Nanobody variants against a bacterial glyoxalase

This site on a bacterial glyoxalase poses a problem of mixed chemistry. Across a helix, a loop and neighboring strands, nonpolar side chains lie among polar backbone groups and charges of both signs. A binder has to cover the nonpolar surface without leaving polar groups buried and unpaired.

Target sequence: MTNRSAPPSSVIPVLRYPDIVAVAAWLKTAFGFRERLRIGGNHRIQMHASGGHLVLHQADIEPSRSVSIMIRTDRIDELFETAVSHGAVALQAPQTHMFGERQCTLQDPFGQVWNFTQTVEDVDPASWGGEAIEL

Starting nanobody (VHH): EVQLVESGGGVVQPGGSLRLSCAASGFTVKDYNMYWYRQAAGIERELIASITFGGLIFYVDSVKGRFTISRDNSENTMYLQMNSLRAEDTGLYYCAALVRDKRTKEWYIYWGQGTLVTVSS

Predicted starting complex, target first:
Amino acid sequence: MTNRSAPPSSVIPVLRYPDIVAVAAWLKTAFGFRERLRIGGNHRIQMHASGGHLVLHQADIEPSRSVSIMIRTDRIDELFETAVSHGAVALQAPQTHMFGERQCTLQDPFGQVWNFTQTVEDVDPASWGGEAIEL
Amino acid sequence: EVQLVESGGGVVQPGGSLRLSCAASGFTVKDYNMYWYRQAAGIERELIASITFGGLIFYVDSVKGRFTISRDNSENTMYLQMNSLRAEDTGLYYCAALVRDKRTKEWYIYWGQGTLVTVSS
Repeated sequence: MTNRSAPPSSVIPVLRYPDIVAVAAWLKTAFGFRERLRIGGNHRIQMHASGGHLVLHQADIEPSRSVSIMIRTDRIDELFETAVSHGAVALQAPQTHMFGERQCTLQDPFGQVWNFTQTVEDVDPASWGGEAIEL
Repeated sequence: EVQLVESGGGVVQPGGSLRLSCAASGFTVKDYNMYWYRQAAGIERELIASITFGGLIFYVDSVKGRFTISRDNSENTMYLQMNSLRAEDTGLYYCAALVRDKRTKEWYIYWGQGTLVTVSS
């Protein structure tokens, strides 16, 4: 059973910001996200985010540095260049890791930390010290 | 070779002003994003201001209205004008730059060594 009013993803981050209209506009320009649905004018905004979904929730609270959102992309270098040109802070520039992922870490101008990852190779966990439990 | 050298730190009374400089070599300051960070004793280094190559400027709330970031291409230097200084502004101030190696197309973050600002009576 589906509900057109709800994002269909099984896991939906709910991110709190004081001005979600400004955040939505920035995420569209910097990360290429798209708005899905607005609720109560500016109370909640649903976003399409790289094939998944998230919710922006109006709250008089600043983003926590203890939480980050990891987003998959097929074009991390282009995404990184666009984001930093629009004011994202590069906490870590794109690097290819031995576990087969190219990753970067960005902070948006509102304080939220975002991780982006692009798969560049299928790597056996045992080859780099990983322990497979239930792949 | 990319280098960043901060200067202009010192001791100042509350309410006073300082101007920090970040002299750059190995790249042109207007071509890349640049940042000011500060580190108080026992605390992680924190971003306080940034300027993109396109001129978009950001400040954290604690310094907004008191600090002004700018840069001068003829001197290849970024500045931080700090007004209405408070005791909590005391710390080590770093500049940083996000610079792209044109051959490899990889991005690197470069840091200065820091300049100390002490606000006390």

Residues are numbered sequentially along each chain, with no antibody numbering scheme. All structures here are predictions, and every change in binding is computed from them rather than measured.

In the starting design, the binder's CDR3 loop sets Leu98 against target Phe80, Val84 and Ala90, and Trp107 against target Phe80 and Glu81. It also forms salt bridges to target Glu81 and Arg102. Binder Tyr35 and framework Leu47 cover target Val89, while CDR2 meets target Ser85, His86 and Pro109. This design is the first running best, and each candidate is made from the running best and compared with it.

1. R100A+I109Y sharply decreases predicted affinity. In CDR3, alanine gives up the salt bridge to target Glu81, and tyrosine puts a larger ring where isoleucine rests on target Ala90. Either could be costly, but the candidate has no reliable pose from which to read new contacts.

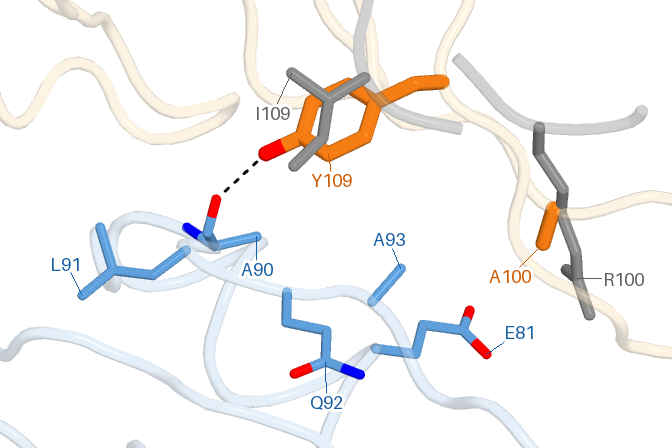
R100A and I109Y near target Glu81, Ala90 and Gln92, with old side chains gray, new ones orange and target residues blue. Here and below, any dashes link polar atoms that lie close in one sampled model; the text goes by what most predictions agree on, which may be fewer bonds.

2. F58K+E106W underperforms badly in silico. CDR2 loses the ring lying against target Pro109, and CDR3 loses the acid paired with target Arg102. The binder cannot be placed with confidence, and the two effects cannot be separated.

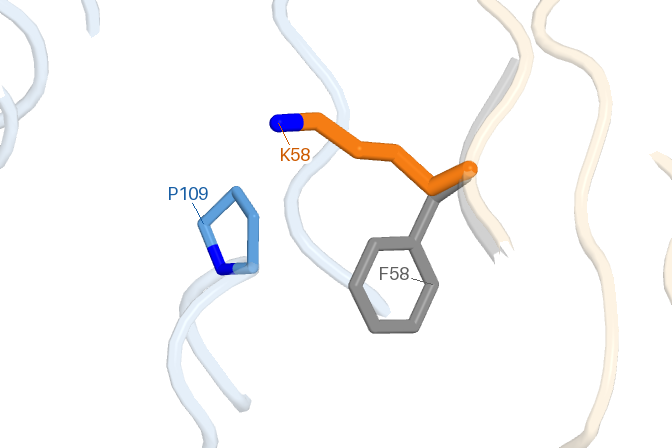
F58K beside target Pro109, overlaid on the earlier design's pose.

3. With N33I+T52N+R100H, the modelled interface deteriorates severely. In CDR1, isoleucine cannot reproduce Asn33's hydrogen bond to the backbone of target Val84, and a mostly neutral histidine is a poor substitute for arginine opposite target Glu81. Thr52 in CDR2 only grazes target Val84, Ser85 and Gly87. With no dependable pose, the role of its replacement is unknown.

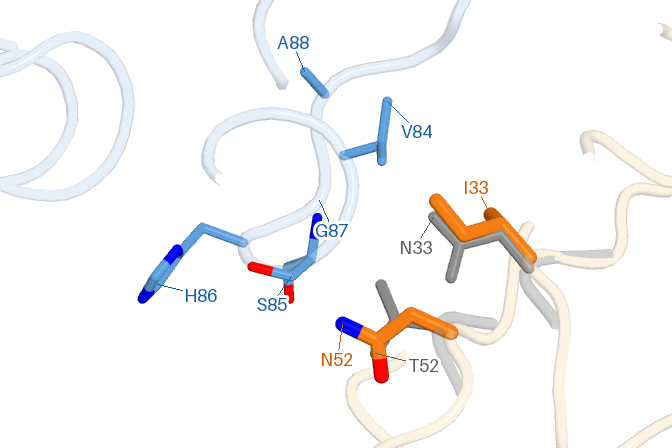
N33I and T52N near target Val84 through Ala88, overlaid on the earlier pose.

4. N33S+F58I leaves predicted affinity about the same. Binder Ser33 brushes target Val84 without the hydrogen bond, and Ile58 rests on target Gly87 instead of Pro109. Binder Tyr35 loses its packing against target Val89, while framework Asp61 no longer sits near the like charge of target Glu62. Gains and losses may cancel, and the starting design remains the running best.

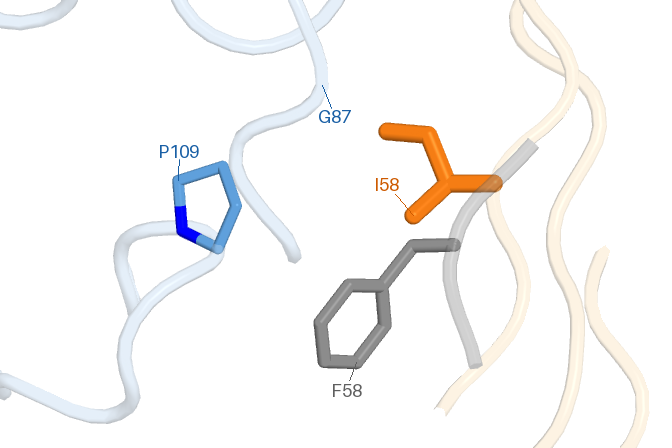
F58I with target Gly87 and Pro109.

5. N33D+Y35W+R100K brings a large decrease in predicted affinity. No trustworthy pose emerges. In CDR1, aspartate would put a charge near the backbone of target Val84, and tryptophan may crowd target Val89. Lysine keeps the positive charge that pairs with target Glu81, so it looks the mildest of these changes.

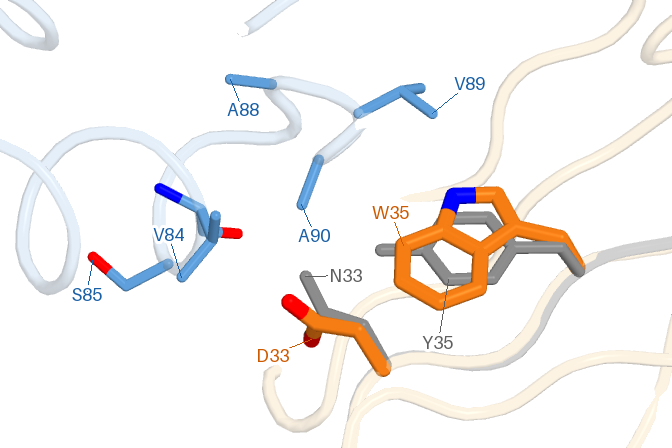
N33D and Y35W near target Val84 and Val89, superimposed on the earlier pose.

6. Y35I+T52L+L56T underperforms by a wide margin in silico. The binder loses its ring against target Val89, gains bulk near the end of the target helix, and shortens the CDR2 side chain lying on target His86. The resulting placement is uncertain, and no single change can be blamed.

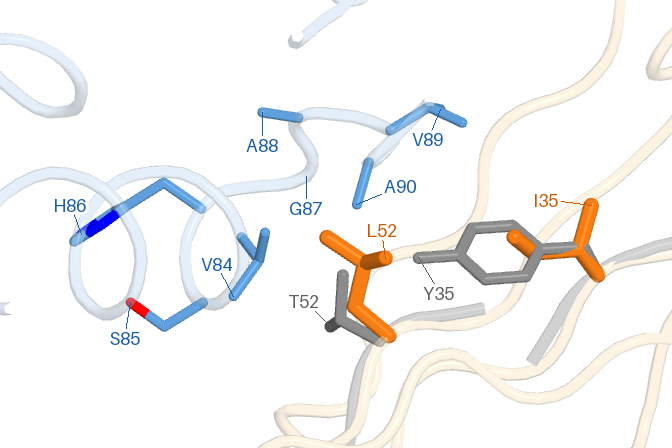
Y35I and T52L along target Val84 through Ala90, laid onto the earlier pose.

7. Under Y35E+F58L, the modelled interface deteriorates greatly. The aromatic rings meeting target Val89 and Pro109 both go, and no clear pose remains. A carboxylate is plausibly a poor neighbor for valine, though its effect is not isolated here.

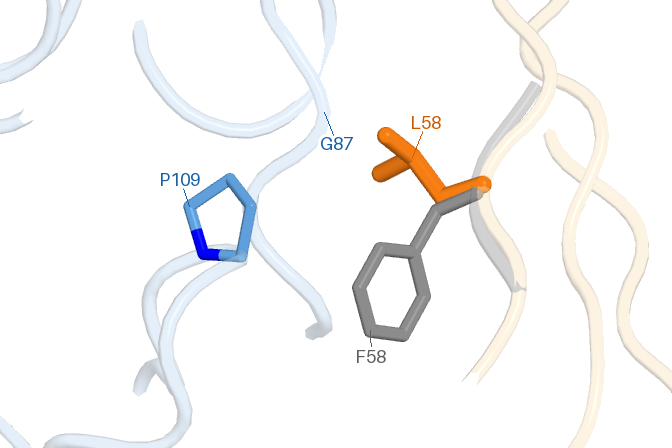
F58L near target Gly87 and Pro109, overlaid on the earlier pose.

8. T52Y+F58W decreases predicted affinity steeply. Both changes enlarge CDR2 side chains, one skimming target Val84, Ser85 and Gly87, the other already against target Pro109. Crowding is a reasonable inference, but the pose is too uncertain to show it.

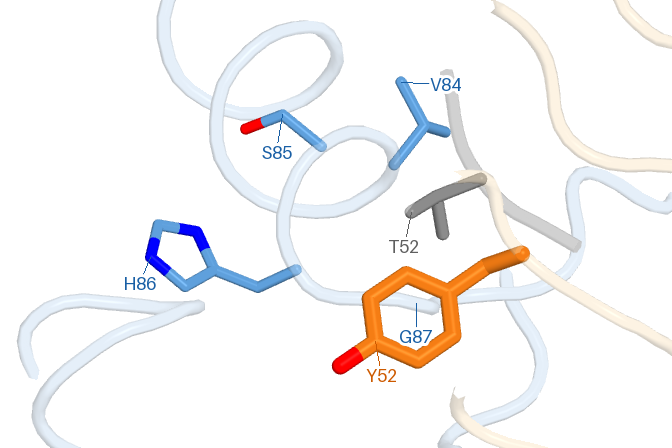
T52Y beside target Val84 through Gly87.

9. N33A outperforms the running best in silico and is carried forward. Binder Ala33 gives up the hydrogen bond to the backbone of target Val84 and touches that residue only lightly, so the contacts do not explain the gain. Perhaps the bond does not repay the cost of fitting and desolvating an amide. A small residue suiting this position would also agree with the tolerance of serine in candidate 4.

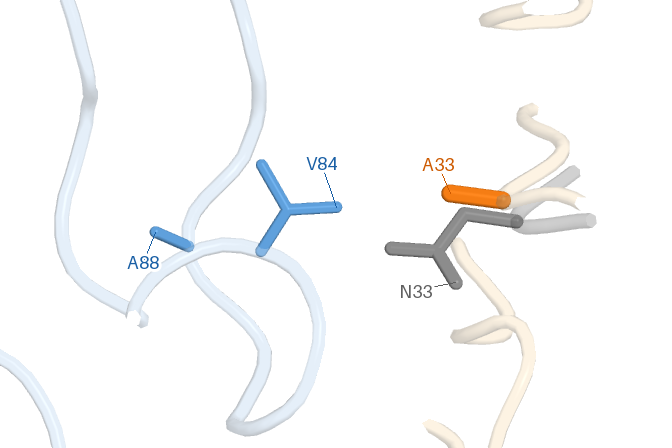
N33A with target Val84 and Ala88.

10. T52L alone makes the modelled interface deteriorate drastically. In the running best, binder Thr52 now sits against target Ser85, whereas the leucine variant finds no reliable placement. Space at the helix end may be limited, which fits the results of candidates 3, 6 and 8, each with a larger residue here.

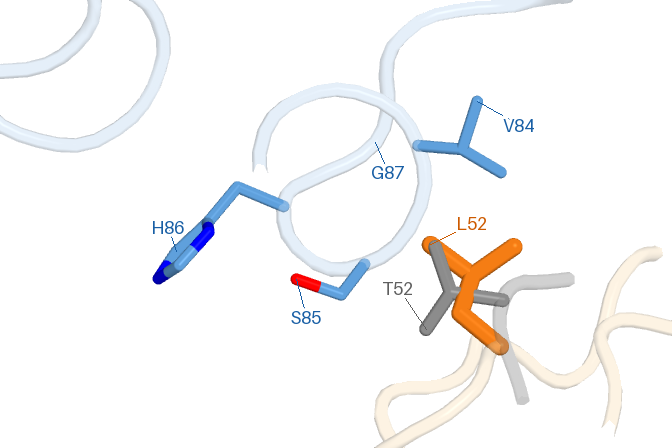
T52L next to target Val84 through Gly87.

11. Y35F+F53V+L98Y strongly underperforms in silico. The binder loses a hydroxyl near target Val89 and a CDR2 ring on target Ser85. Its Leu98, nestled against target Phe80, Val84 and Ala90, becomes larger and more polar. That could disrupt the nonpolar patch, but without a credible pose the cause stays open.

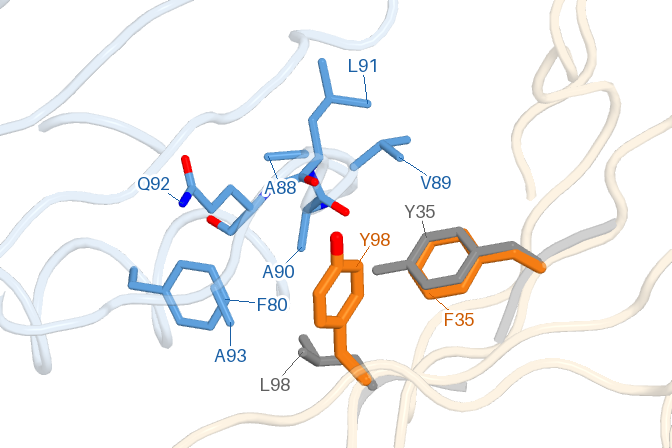
Y35F and L98Y near target Phe80, Val89 and Ala90, superimposed on the earlier pose.

12. With K30S+R100K+T104D, predicted affinity increases, and all three changes join N33A in the running best. Binder Arg100 has only marginal contact with target Glu81 in the Ala33 design, whereas Lys100 forms a salt bridge to it. Binder Trp107 also gains a hydrogen bond to that glutamate, although it loses packing on target Pro94, as binder Leu56 does on target His86. Positions 30 in CDR1 and 104 in CDR3 make no persistent contact before or after. Better pairing around Glu81 is the likeliest explanation, but no change is tested alone.

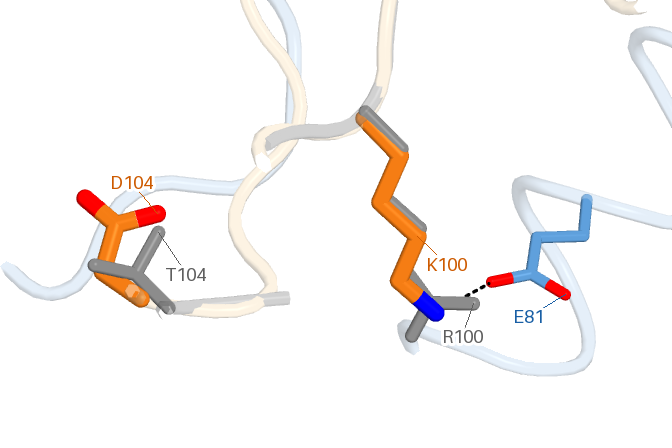
R100K and T104D with target Glu81.

13. E106D underperforms the running best in silico. Binder Asp106 keeps the salt bridge to target Arg102, so no lost contact accounts for the result. The shorter side chain may reach its partner with poorer geometry or pull on CDR3.

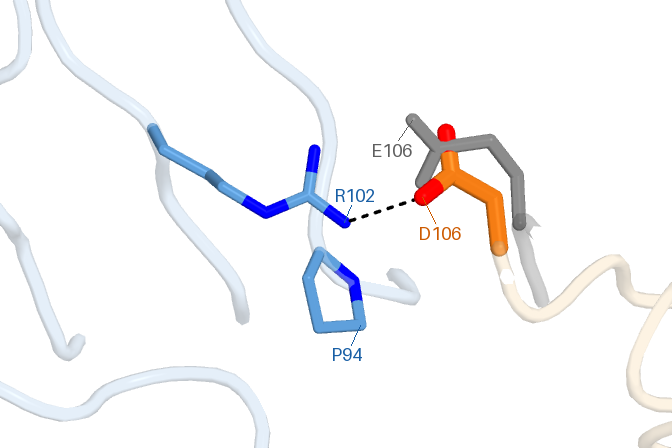
E106D near target Pro94 and Arg102.

14. K100R+I109A causes a steep decrease in predicted affinity. Alanine removes most of the binder side chain lying against target Ala90 and Gln92, and the pose becomes unreliable. Earlier designs accommodate Arg100, and candidate 1 also replaces Ile109, so suspicion falls on position 109. Reversing the lysine change opposite target Glu81 may contribute too.

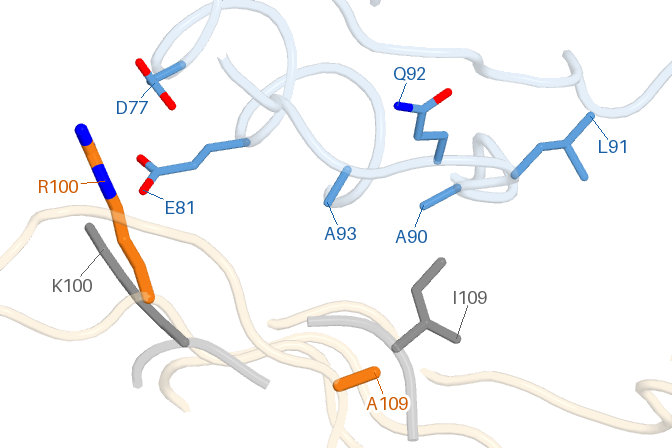
K100R and I109A with target Asp77, Glu81, Ala90 and Gln92.

15. After L56S, the modelled interface deteriorates sharply. Binder Leu56 only skims target Ser85 and His86 at this stage, but Ser56 makes no lasting contact, and binder Thr52 loses its packing against Ser85. The leucine may help position CDR2, giving it more importance than its light contacts suggest.

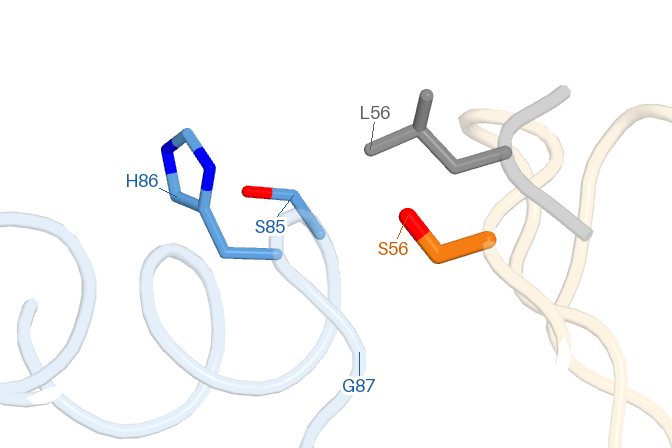
L56S beside target Ser85, His86 and Gly87.

16. Y35W+F53R+L98F underperforms heavily in silico. Larger rings replace the binder residues covering target Val89 and the Phe80, Val84 and Ala90 patch, while a charge replaces the ring on target Val84 and Ser85. Overfilling is plausible, although there is no dependable pose to confirm it.

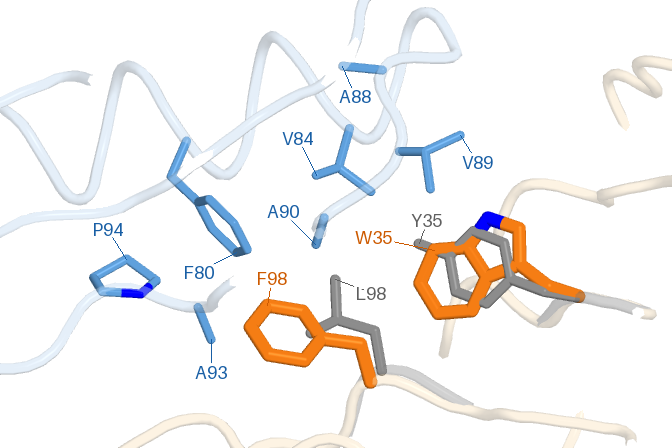
Y35W and L98F near target Phe80, Val84 and Val89, laid onto the earlier pose.

17. With F53G+F58R, the modelled interface improves, and both changes are kept. Binder Phe58 lies against target His86, Gly87 and Pro109. Its replacement, Arg58, retains the Pro109 packing and adds a hydrogen bond to that residue's backbone, as suits a long side chain tipped with donors. Binder Gly53 gives up the packing on target Val84 and Ser85, while binder Leu56 settles back onto target His86. The gain could come from the new bond, from a CDR2 freer to adjust, or from both.

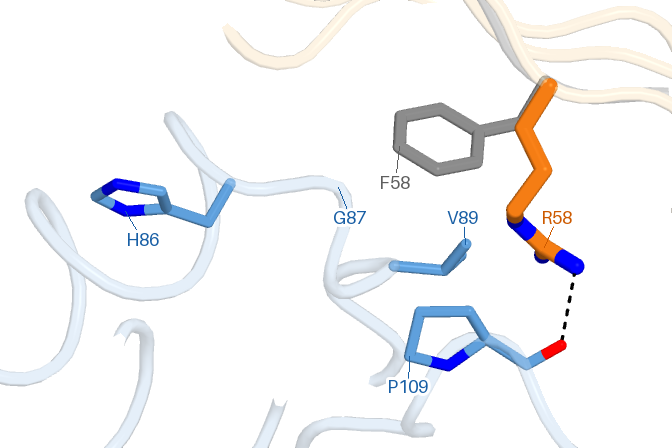
F58R with target His86, Gly87, Val89 and Pro109.

The best design overall is candidate 17, which carries K30S+N33A+F53G+F58R+R100K+T104D. It far outperforms the starting design in silico, and its interface is predicted with confidence.

Final sequence: EVQLVESGGGVVQPGGSLRLSCAASGFTVSDYAMYWYRQAAGIERELIASITGGGLIRYVDSVKGRFTISRDNSENTMYLQMNSLRAEDTGLYYCAALVKDKRDKEWYIYWGQGTLVTVSS

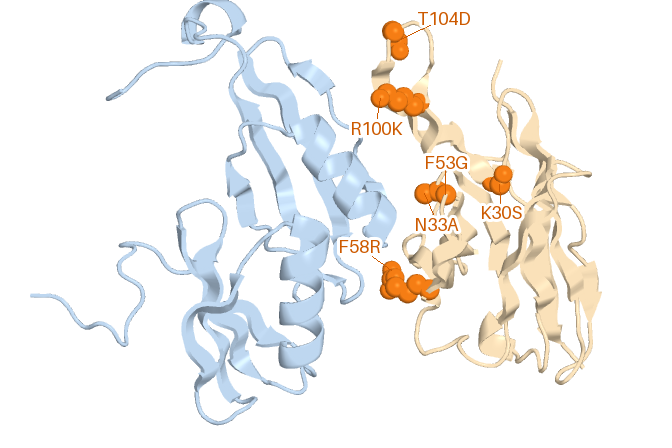
The final complex, with the target pale blue, the binder pale orange and side chains that differ from the start as orange spheres.

The predictions favor a binder with a nonpolar center: Leu98 and Trp107 around target Phe80, Ile109 on target Ala90 and Gln92, and Tyr35 and Leu47 over target Val89. Every candidate that alters binder position 35, 98 or 109 fares much worse, though always with other changes present. Leu47 and Trp107 are never varied.

Around that center, the favored polar partners are Lys100 and Trp107 for target Glu81, glutamate rather than aspartate at 106 for target Arg102, and Arg58 for the backbone of target Pro109. The support for Lys100 and Arg58 comes from combined changes, the latter alongside Gly53, where a ring proves dispensable. Single changes favor a small alanine at binder position 33, a compact threonine at 52 and a leucine at 56. The predictions argue against adding bulk at 52, making 56 small and polar, or putting larger rings into the nonpolar center.